# Antibody substitutions against an NTF2 fold protein

The target is a bacterial NTF2 fold domain-containing protein: MNLSHREPSLFSKTAWAVVFALLFSSVAIAEHSYTPPQGFVPDERTAISVAEAILTPIYGSNKIRSERPFKAMLKGDVWVVSGSLPRGWGGGVAVIELRKDDGRVLRVSHGK

The starting antibody Fv, numbered sequentially along each chain: VH: QVQLQQPGTDLVKPGASVKLSCKASGYTFTNSYMHWVKQRPGQGLEWIGNIVISNGNTNQNEKFKNKATLTVDKSSSTAYMHLSSLTSEDSAVYYCAIVVSRELYWGQGTTLTVSS VL: DIVMTQSQKFMSTSVGDRVSVTCKASQNVDFRVAWYQQKPGQSPKALIYSASTRYSGVPDRFTGSGSGTDFTLTISDVQSEDLTEYFCEQSSDGTSTFGGGTKLEIK

Structure prediction before any mutation:
């Protein structure tokens, strides 16, 4: 049995295309999913909860708790969520930008 | 409890230099930003810059980068601002301010007069 | 540099009134705005940070609001001791700039 006999590029564009189609078919088949009408991050409370959950492992739980209360502002399709500190002179608070419809993290920073 | 102590007045001649002090008491003087603010008579407040007490790193308003130098002496719990090449534009009240335990404390201010 | 503009230098009010002091940033500063009160001959007193959070001990009649570029300090039930000067401040980029101040005067 000769494996070289199965070289699709030498003898059959159809066999080669079927192999590519099978490989891309598994990638092209979307998973079953639910997309809520208001997006996955529908309101300020949700935006703040998601923000703290993401920021906590990045900056540490003590630091993120110390920057509460977090506040959220919707700019178009993007939640901008920011911590609070009594004074931000030369220091920063955590800031995260989350897409409203799917929760995608667009930006994370701490102001230095 | 927390106090920032500044000399009340200083009188200097044009062209000279001066070193203003801000002595902290009532807390551990290590893990905060000491800020400096200028206020000319009848005018608003201008942020000069700050210094991180623990490591001496500074952030400064670009307007003041060639005018003011910020330093700290941790052993005496004292922050300093050196002002150089003094002119009448430098006559002002200079405040220090610090955040401790989520509260902001101000010194009483030093009134600097630059006069012949 | 971010410019903070308090468009009214003077405002007239009366004890018991509600008054609003405004501040506009030249660019987005998110929530990174503080408000200060300053009486003549005294150092500033911190009132509000992060646009709307009161410092400890600040009376409930002082309320901060706004985000982005437009910010307001509202004083409800104005007291005689409130007839003094107010400054906004931003700190969004590791530096700080102050507004020019607004003096509240008796009507």
């Amino acid at each position: 049995m000769n494996l070289s006999h199965r070289e699709p590029s030498l003898f059959s564009k159809t066999a080669w295309a079927v192999v590519f189609a099978l490989l891309f078919s598994s990638v092209a088949i979307a998973e079953h999913s639910y997309t809520p009408p208001q997006g996955f991050v529908p309101d300020e409370r949700t935006a703040i909860s998601v923000a703290e959950a993401i920021l906590t492992p990045i900056y540490g739980s003590n630091k993120i708790r110390s920057e509460r209360p977090f506040k959220a502002m919707l700019k178009g399709d993007v939640w901008v969520v920011s911590g609070s500190l009594p004074r931000g002179w030369g220091g920063g608070v955590a800031v995260i930008e989350l897409r409203k419809d799917d929760g995608r993290v667009l930006r994370v920073s701490h102001g230095k | 409890q927390v106090q920032l102590q500044q000399p009340g007045t200083d009188l200097v001649k044009p062209g000279a230099s001066v070193k203003l002090s801000c002595k902290a008491s009532g807390y551990t003087f290590t893990n905060s930003y000491m800020h400096w603010v200028k206020q000319r008579p009848g005018q608003g407040l201008e942020w000069i810059g700050n210094i991180v007490i623990s490591n001496g790193n500074t952030n400064q308003n670009e307007k003041f980068k060639n005018k003011a130098t910020l330093t700290v002496d941790k052993s005496s719990s004292t922050a300093y601002m050196h002002l150089s090449s003094l002119t009448s534009e430098d006559s002002a009240v200079y405040y220090c301010a610090i955040v401790v335990s989520r509260e902001l404390y101000w010194g009483q201010g030093t009134t600097l007069t630059v006069s012949s | 540099d971010i410019v903070m503009t308090q468009s009214q230098k003077f405002m007239s009010t009366s004890v018991g009134d509600r008054v609003s002091v405004t501040c506009k940033a030249s660019q987005n500063v998110d929530f990174r705005v503080a408000w200060y009160q300053q009486k003549p001959g005294q150092s500033p007193k911190a009132l509000i940070y992060s646009a709307s959070t009161r410092y400890s001990g600040v009376p409930d009649r002082f309320t901060g609001s706004g985000s982005g570029t437009d910010f307001t300090l509202t004083i409800s039930d104005v007291q005689s001791e409130d007839l003094t000067e107010y400054f906004c401040e931003q700190s969004s980029d590791g530096t700080s700039t102050f507004g020019g101040g607004t003096k509240l005067e008796i009507k």

All structures and binding changes here are computed predictions, not measurements.

## Step 1

Problem: What do VH H35→I and VL S52→Y do to the starting design?

Solution: Predicted binding is weaker. VH H35 packs against target W89, and VL S52 hydrogen-bonds to target K71. The variant has no reliable pose, so either the lost histidine ring or the bulky tyrosine could be responsible.

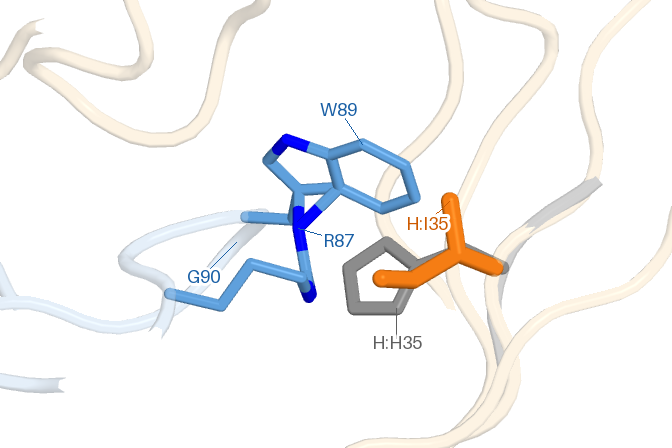
VH H35→I overlaid on the parent pose near target R87, W89 and G90, with the old side chain gray, the new one orange and the target blue. Here and below, any dashes link polar atoms that lie close in one sampled model; the discussion ignores those that don't recur across predictions.

## Step 2

Problem: How do VH L104→I, VL R32→D and VL Y49→R fare together?

Solution: They weaken predicted binding. In the parent sequence, VH L104 rests on target R87, VL R32 hydrogen-bonds to the target's G88 and G91 backbone, and VL Y49 covers target S84–P86. The new contacts are uncertain, but aspartate cannot donate arginine's hydrogen bonds.

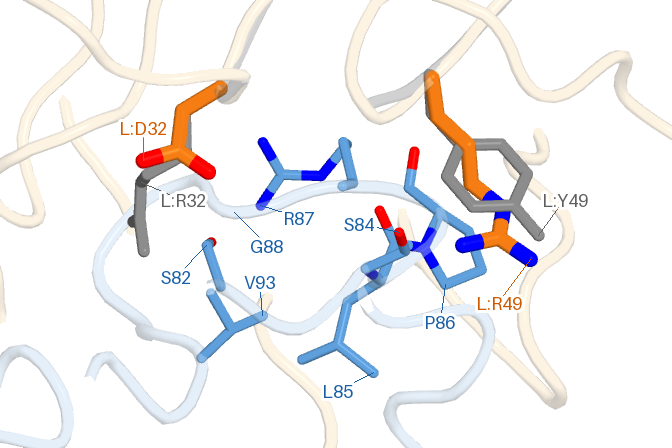
VL Y49→R and R32→D overlaid on the parent pose near target S84–G88.

## Step 3

Problem: What happens with VL Y55→R alone?

Solution: Predicted binding is weaker, with no dependable pose. VL Y55 lies against target P86. Aromatic rings stack well on proline, and a flexible, charged arginine is probably a poor replacement.

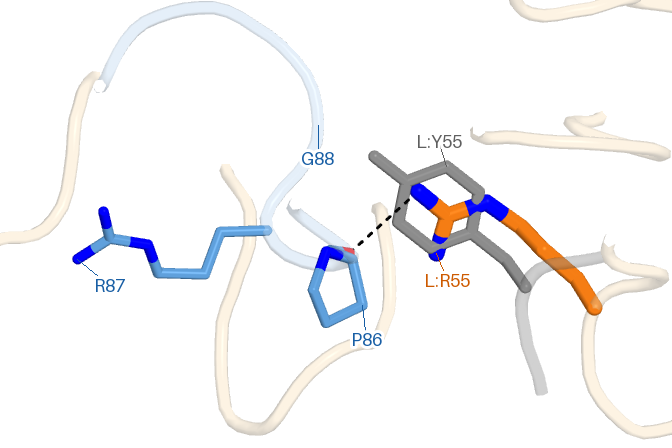
VL Y55→R beside target P86, R87 and G88.

## Step 4

Problem: What comes of pairing VL F31→M with VL S52→P?

Solution: The pair gives weaker predicted binding and an unresolved placement. VL F31 packs along the target's K71–M73 strand, where methionine would offer no flat ring. Proline also lacks the hydroxyl that VL S52 presents to target K71. Either change could matter.

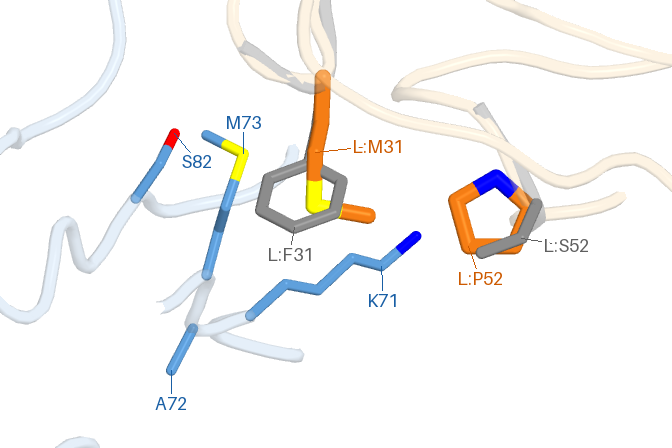
VL F31→M and S52→P overlaid on the parent pose near target K71–M73.

## Step 5

Problem: And VL F31→Q by itself?

Solution: This substitution is enough to weaken predicted binding. The variant cannot be placed reliably, but the result suggests that target K71, A72 and M73 suit a broad hydrophobic ring better than a polar amide.

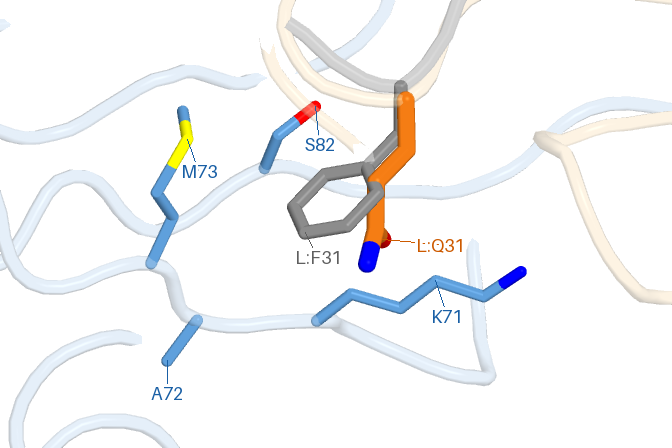
VL F31→Q overlaid on the parent pose near target K71–M73.

## Step 6

Problem: What is the effect of VH Y33→L, VL Y49→R and VL Y55→L?

Solution: Binding is predicted to be weaker. Three rings go at once: VH Y33 from target G90, VL Y49 from target S84–P86, and VL Y55 from target P86. No clear pose emerges, though stripping two aromatic partners from one proline is plausibly costly.

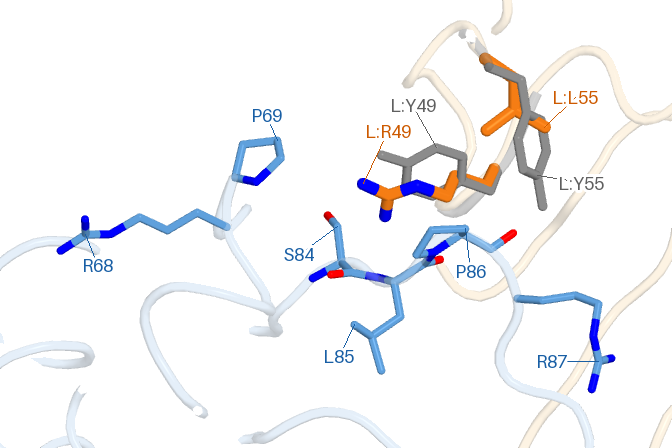
VL Y49→R and Y55→L overlaid on the parent pose near target S84–R87.

## Step 7

Problem: How does VH Y33→L do alongside VL T53→S and VL S96→A?

Solution: Again, predicted binding is weaker, and the new contacts are unknown. Serine could preserve the hydrogen bond from VL T53 to target K71, but alanine cannot keep that from VL S96 to target W89. The VH ring against target G90 also disappears, leaving several possible causes.

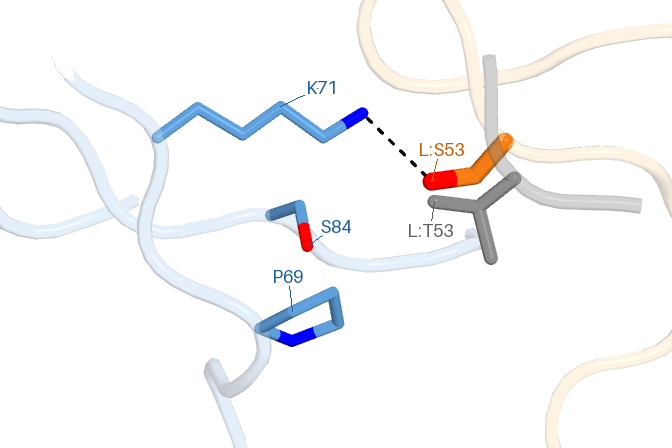
VL T53→S near target P69, K71 and S84.

## Step 8

Problem: What about VH Y33→W, VL F31→L and VL R32→E?

Solution: The model predicts weaker binding, without settling on a pose. Tryptophan might crowd target G90, and leucine offers the target's K71–M73 strand less surface. Glutamate could also repel the target backbone carbonyls that VL R32 reaches at G88 and G91.

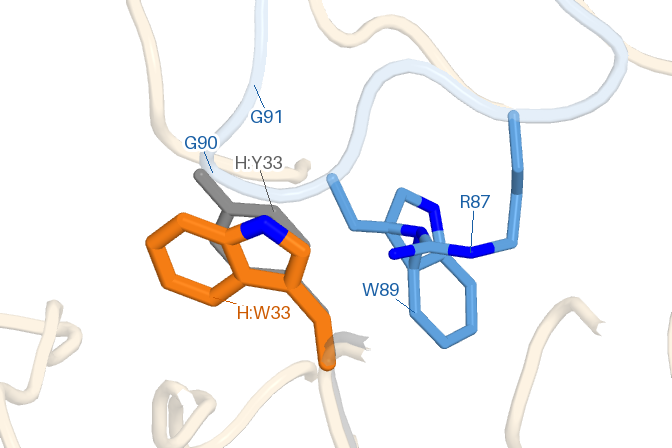
VH Y33→W overlaid on the parent pose near target W89, G90 and G91.

## Step 9

Problem: Where do VH H35→W, VH R102→L and VL S96→V lead?

Solution: They lead to weaker predicted binding. VH H35 and VL S96 both contact target W89, and larger replacements may crowd it. Leucine cannot reproduce the hydrogen bonds from VH R102 to the target's S66 and R68 backbone. With no trustworthy pose, these explanations remain tentative.

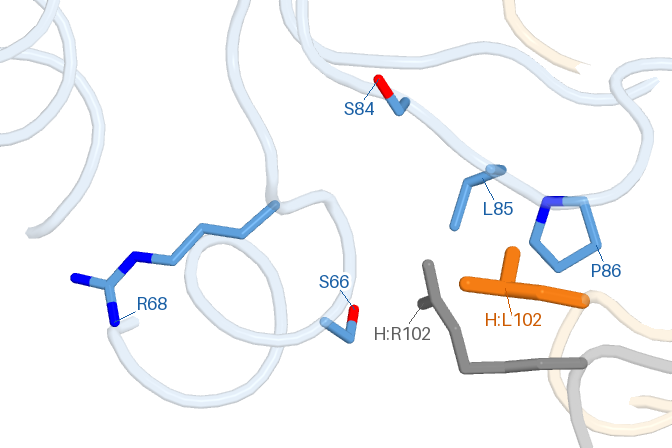
VH R102→L overlaid on the parent pose near target S66, R68 and P86.

## Step 10

Problem: How do VH R102→K and VL T53→V compare with the parent sequence?

Solution: Predicted binding is stronger, and this variant becomes the parent sequence. VH K102 loses the bond to target R68 but keeps the S66 backbone bond, while packing on target S66, P86 and W89. VL V53 trades a hydrogen bond to target K71 for nonpolar contact with target P69. VL D30 also gains a salt bridge to target K75. Both substitutions are modest in shape, which may let the interface tighten, but their contributions cannot be separated.

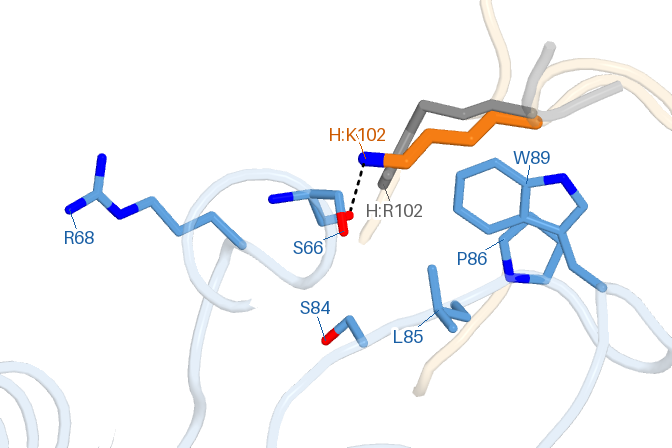
VH R102→K near target S66, R68, P86 and W89.

## Step 11

Problem: What follows from VL Y49→S with VL Y55→F?

Solution: Predicted binding becomes much weaker, and the pose is uncertain. Phenylalanine retains a ring that could meet target P86, whereas serine removes most of the side chain covering target S84–P86. That makes VL Y49→S the likelier cause, though it is not tested alone.

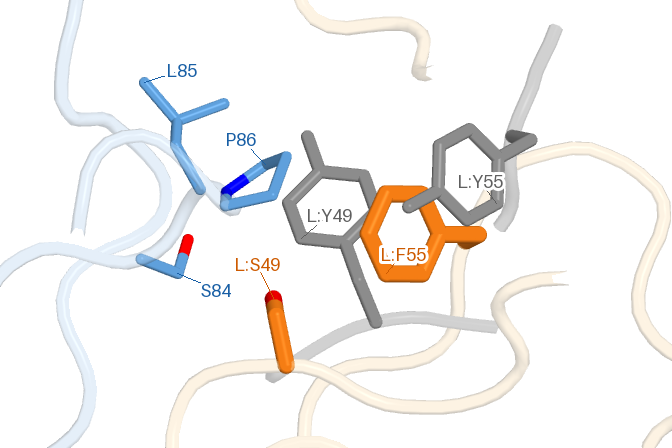
VL Y49→S and Y55→F beside target S84, L85 and P86.

## Step 12

Problem: What do VH N31→H, VH V99→I and VH K102→R change?

Solution: The result is far weaker predicted binding, with no credible pose. VH N31 only grazes target G90, but VH V99 and K102 both pack against target P86 and W89. Enlarging both may overfill that space, although the starting design does accommodate VH R102.

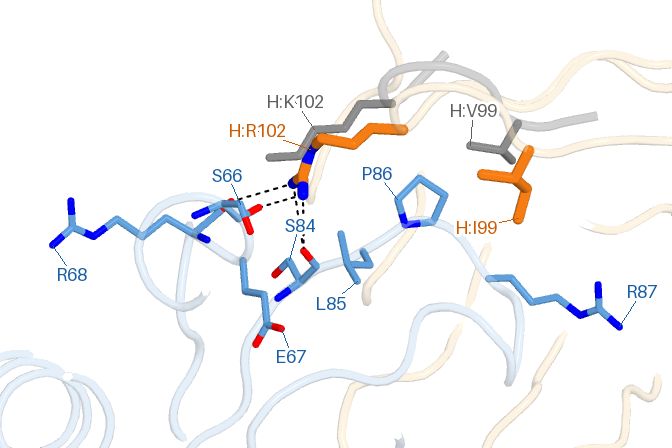
VH K102→R and V99→I near target S66, R68 and P86.

## Step 13

Problem: What happens with VH Y33→I, VL D30→L and VL S92→I?

Solution: Predicted binding is stronger, so all three enter the parent sequence. VH Y33 packs on target G88 and G90 and makes a backbone hydrogen bond with G88, while isoleucine packs on target W89 instead. VL L30 gives up the salt bridge to target K75 and meets target V80 and V95. Neither residue at VL 92 has a consistent target contact. Better hydrophobic matching may explain the gain, but no substitution earns individual credit.

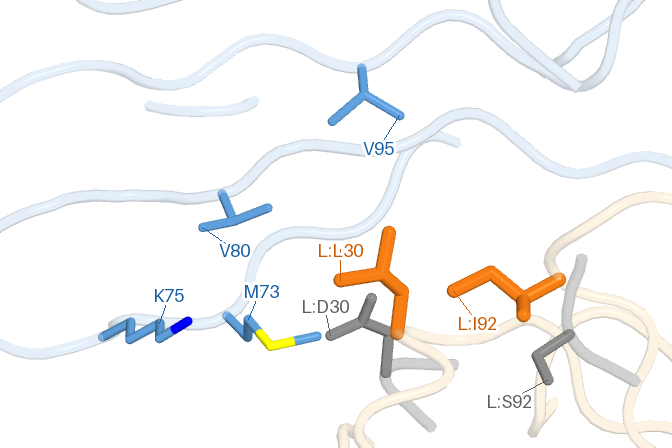
VL D30→L and S92→I, shown with target M73, K75, V80 and V95.

## Step 14

Problem: How do VL N28→Y, VL L30→S and VL F31→I fare?

Solution: They make predicted binding much weaker and leave the placement unclear. VL N28 only brushes target K75, but VL L30 covers target V80 and V95, and VL F31 covers target K71–M73. Shrinking both hydrophobic side chains probably sacrifices much of this patch.

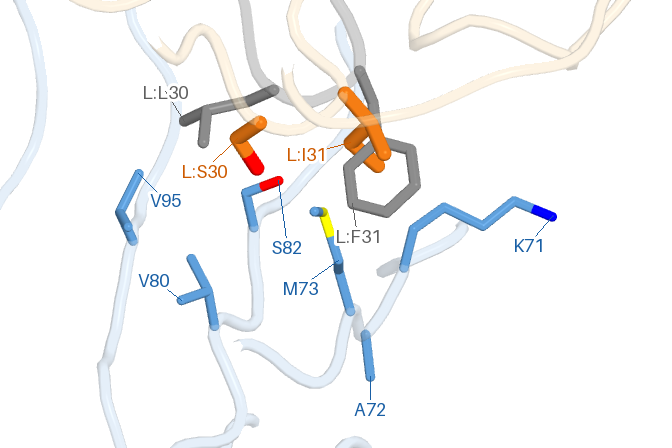
VL F31→I and L30→S near target K71–M73, V80 and V95.

## Step 15

Problem: What does VH N50→M do on its own?

Solution: It strengthens predicted binding and joins the parent sequence. The asparagine, which hydrogen-bonds to the target's W89 backbone in the starting design, by now only skims that residue. Methionine makes similarly faint contact with target G88, so the contacts do not explain the gain.

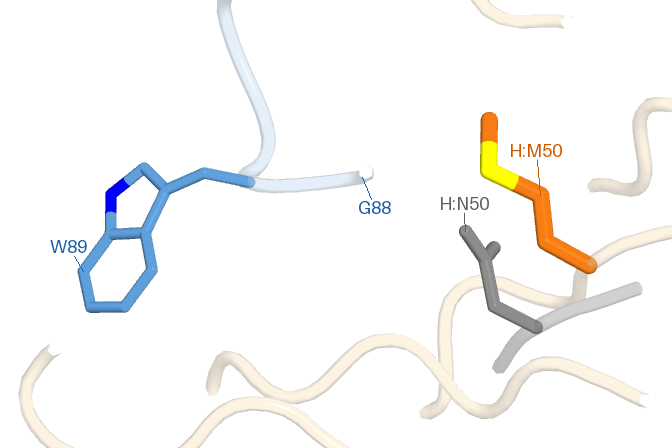
VH N50→M beside target G88 and W89.

## Step 16

Problem: What is the effect of VH S32→T with VL N28→E?

Solution: Predicted binding is about the same, and the parent sequence stays. Neither residue at VH 32 engages the target consistently. VL E28 replaces light contact with target M73 and K75 with a salt bridge to K75, and VL L30 gains packing on target M73. Competition from water may limit the value of the new charge pair.

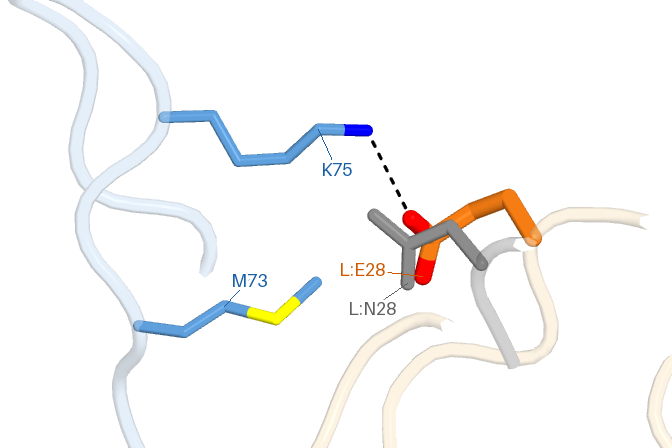
VL N28→E near target M73 and K75.

## The final design

The best design comes from step 15 and carries VH Y33→I, N50→M and R102→K with VL D30→L, T53→V and S92→I. Its predicted binding is much stronger than the starting design's, with moderate confidence in the modelled interface.

Its sequence is: VH: QVQLQQPGTDLVKPGASVKLSCKASGYTFTNSIMHWVKQRPGQGLEWIGMIVISNGNTNQNEKFKNKATLTVDKSSSTAYMHLSSLTSEDSAVYYCAIVVSKELYWGQGTTLTVSS VL: DIVMTQSQKFMSTSVGDRVSVTCKASQNVLFRVAWYQQKPGQSPKALIYSASVRYSGVPDRFTGSGSGTDFTLTISDVQSEDLTEYFCEQSIDGTSTFGGGTKLEIK

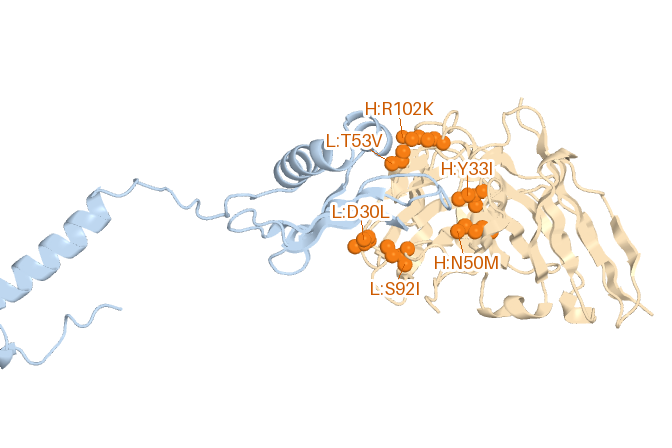
The final complex, with the target pale blue, the binder pale orange and side chains that differ from the start as orange spheres.

## What this target wants

The predictions favor close packing around the target's S84–W89 loop. Aromatic VL Y49 and Y55 meet target P86, and branched hydrophobic VH I33 and V99 meet target W89. VH K102 lies against P86 while donating a hydrogen bond to the target's S66 backbone. In the final model, target R87 packs against VH H35 and L104 and forms a salt bridge with VL E89. Methionine is preferred to asparagine at VH 50, for unclear reasons.

Beside the loop, the predictions favor an aromatic VL F31 on target K71–M73, with nonpolar VL L30 on target V80 and VL V53 on target P69. Small polar VL S50 and S52 supply hydrogen bonds to target S84 and K71.

The clearest substitutions to avoid are VL F31→Q and VL Y55→R, each of which weakens predicted binding alone. Combined substitutions also argue, less directly, against removing the VL Y49 ring, shrinking VL L30 or adding bulk around target P86 and W89. A salt bridge to target K75 appears optional.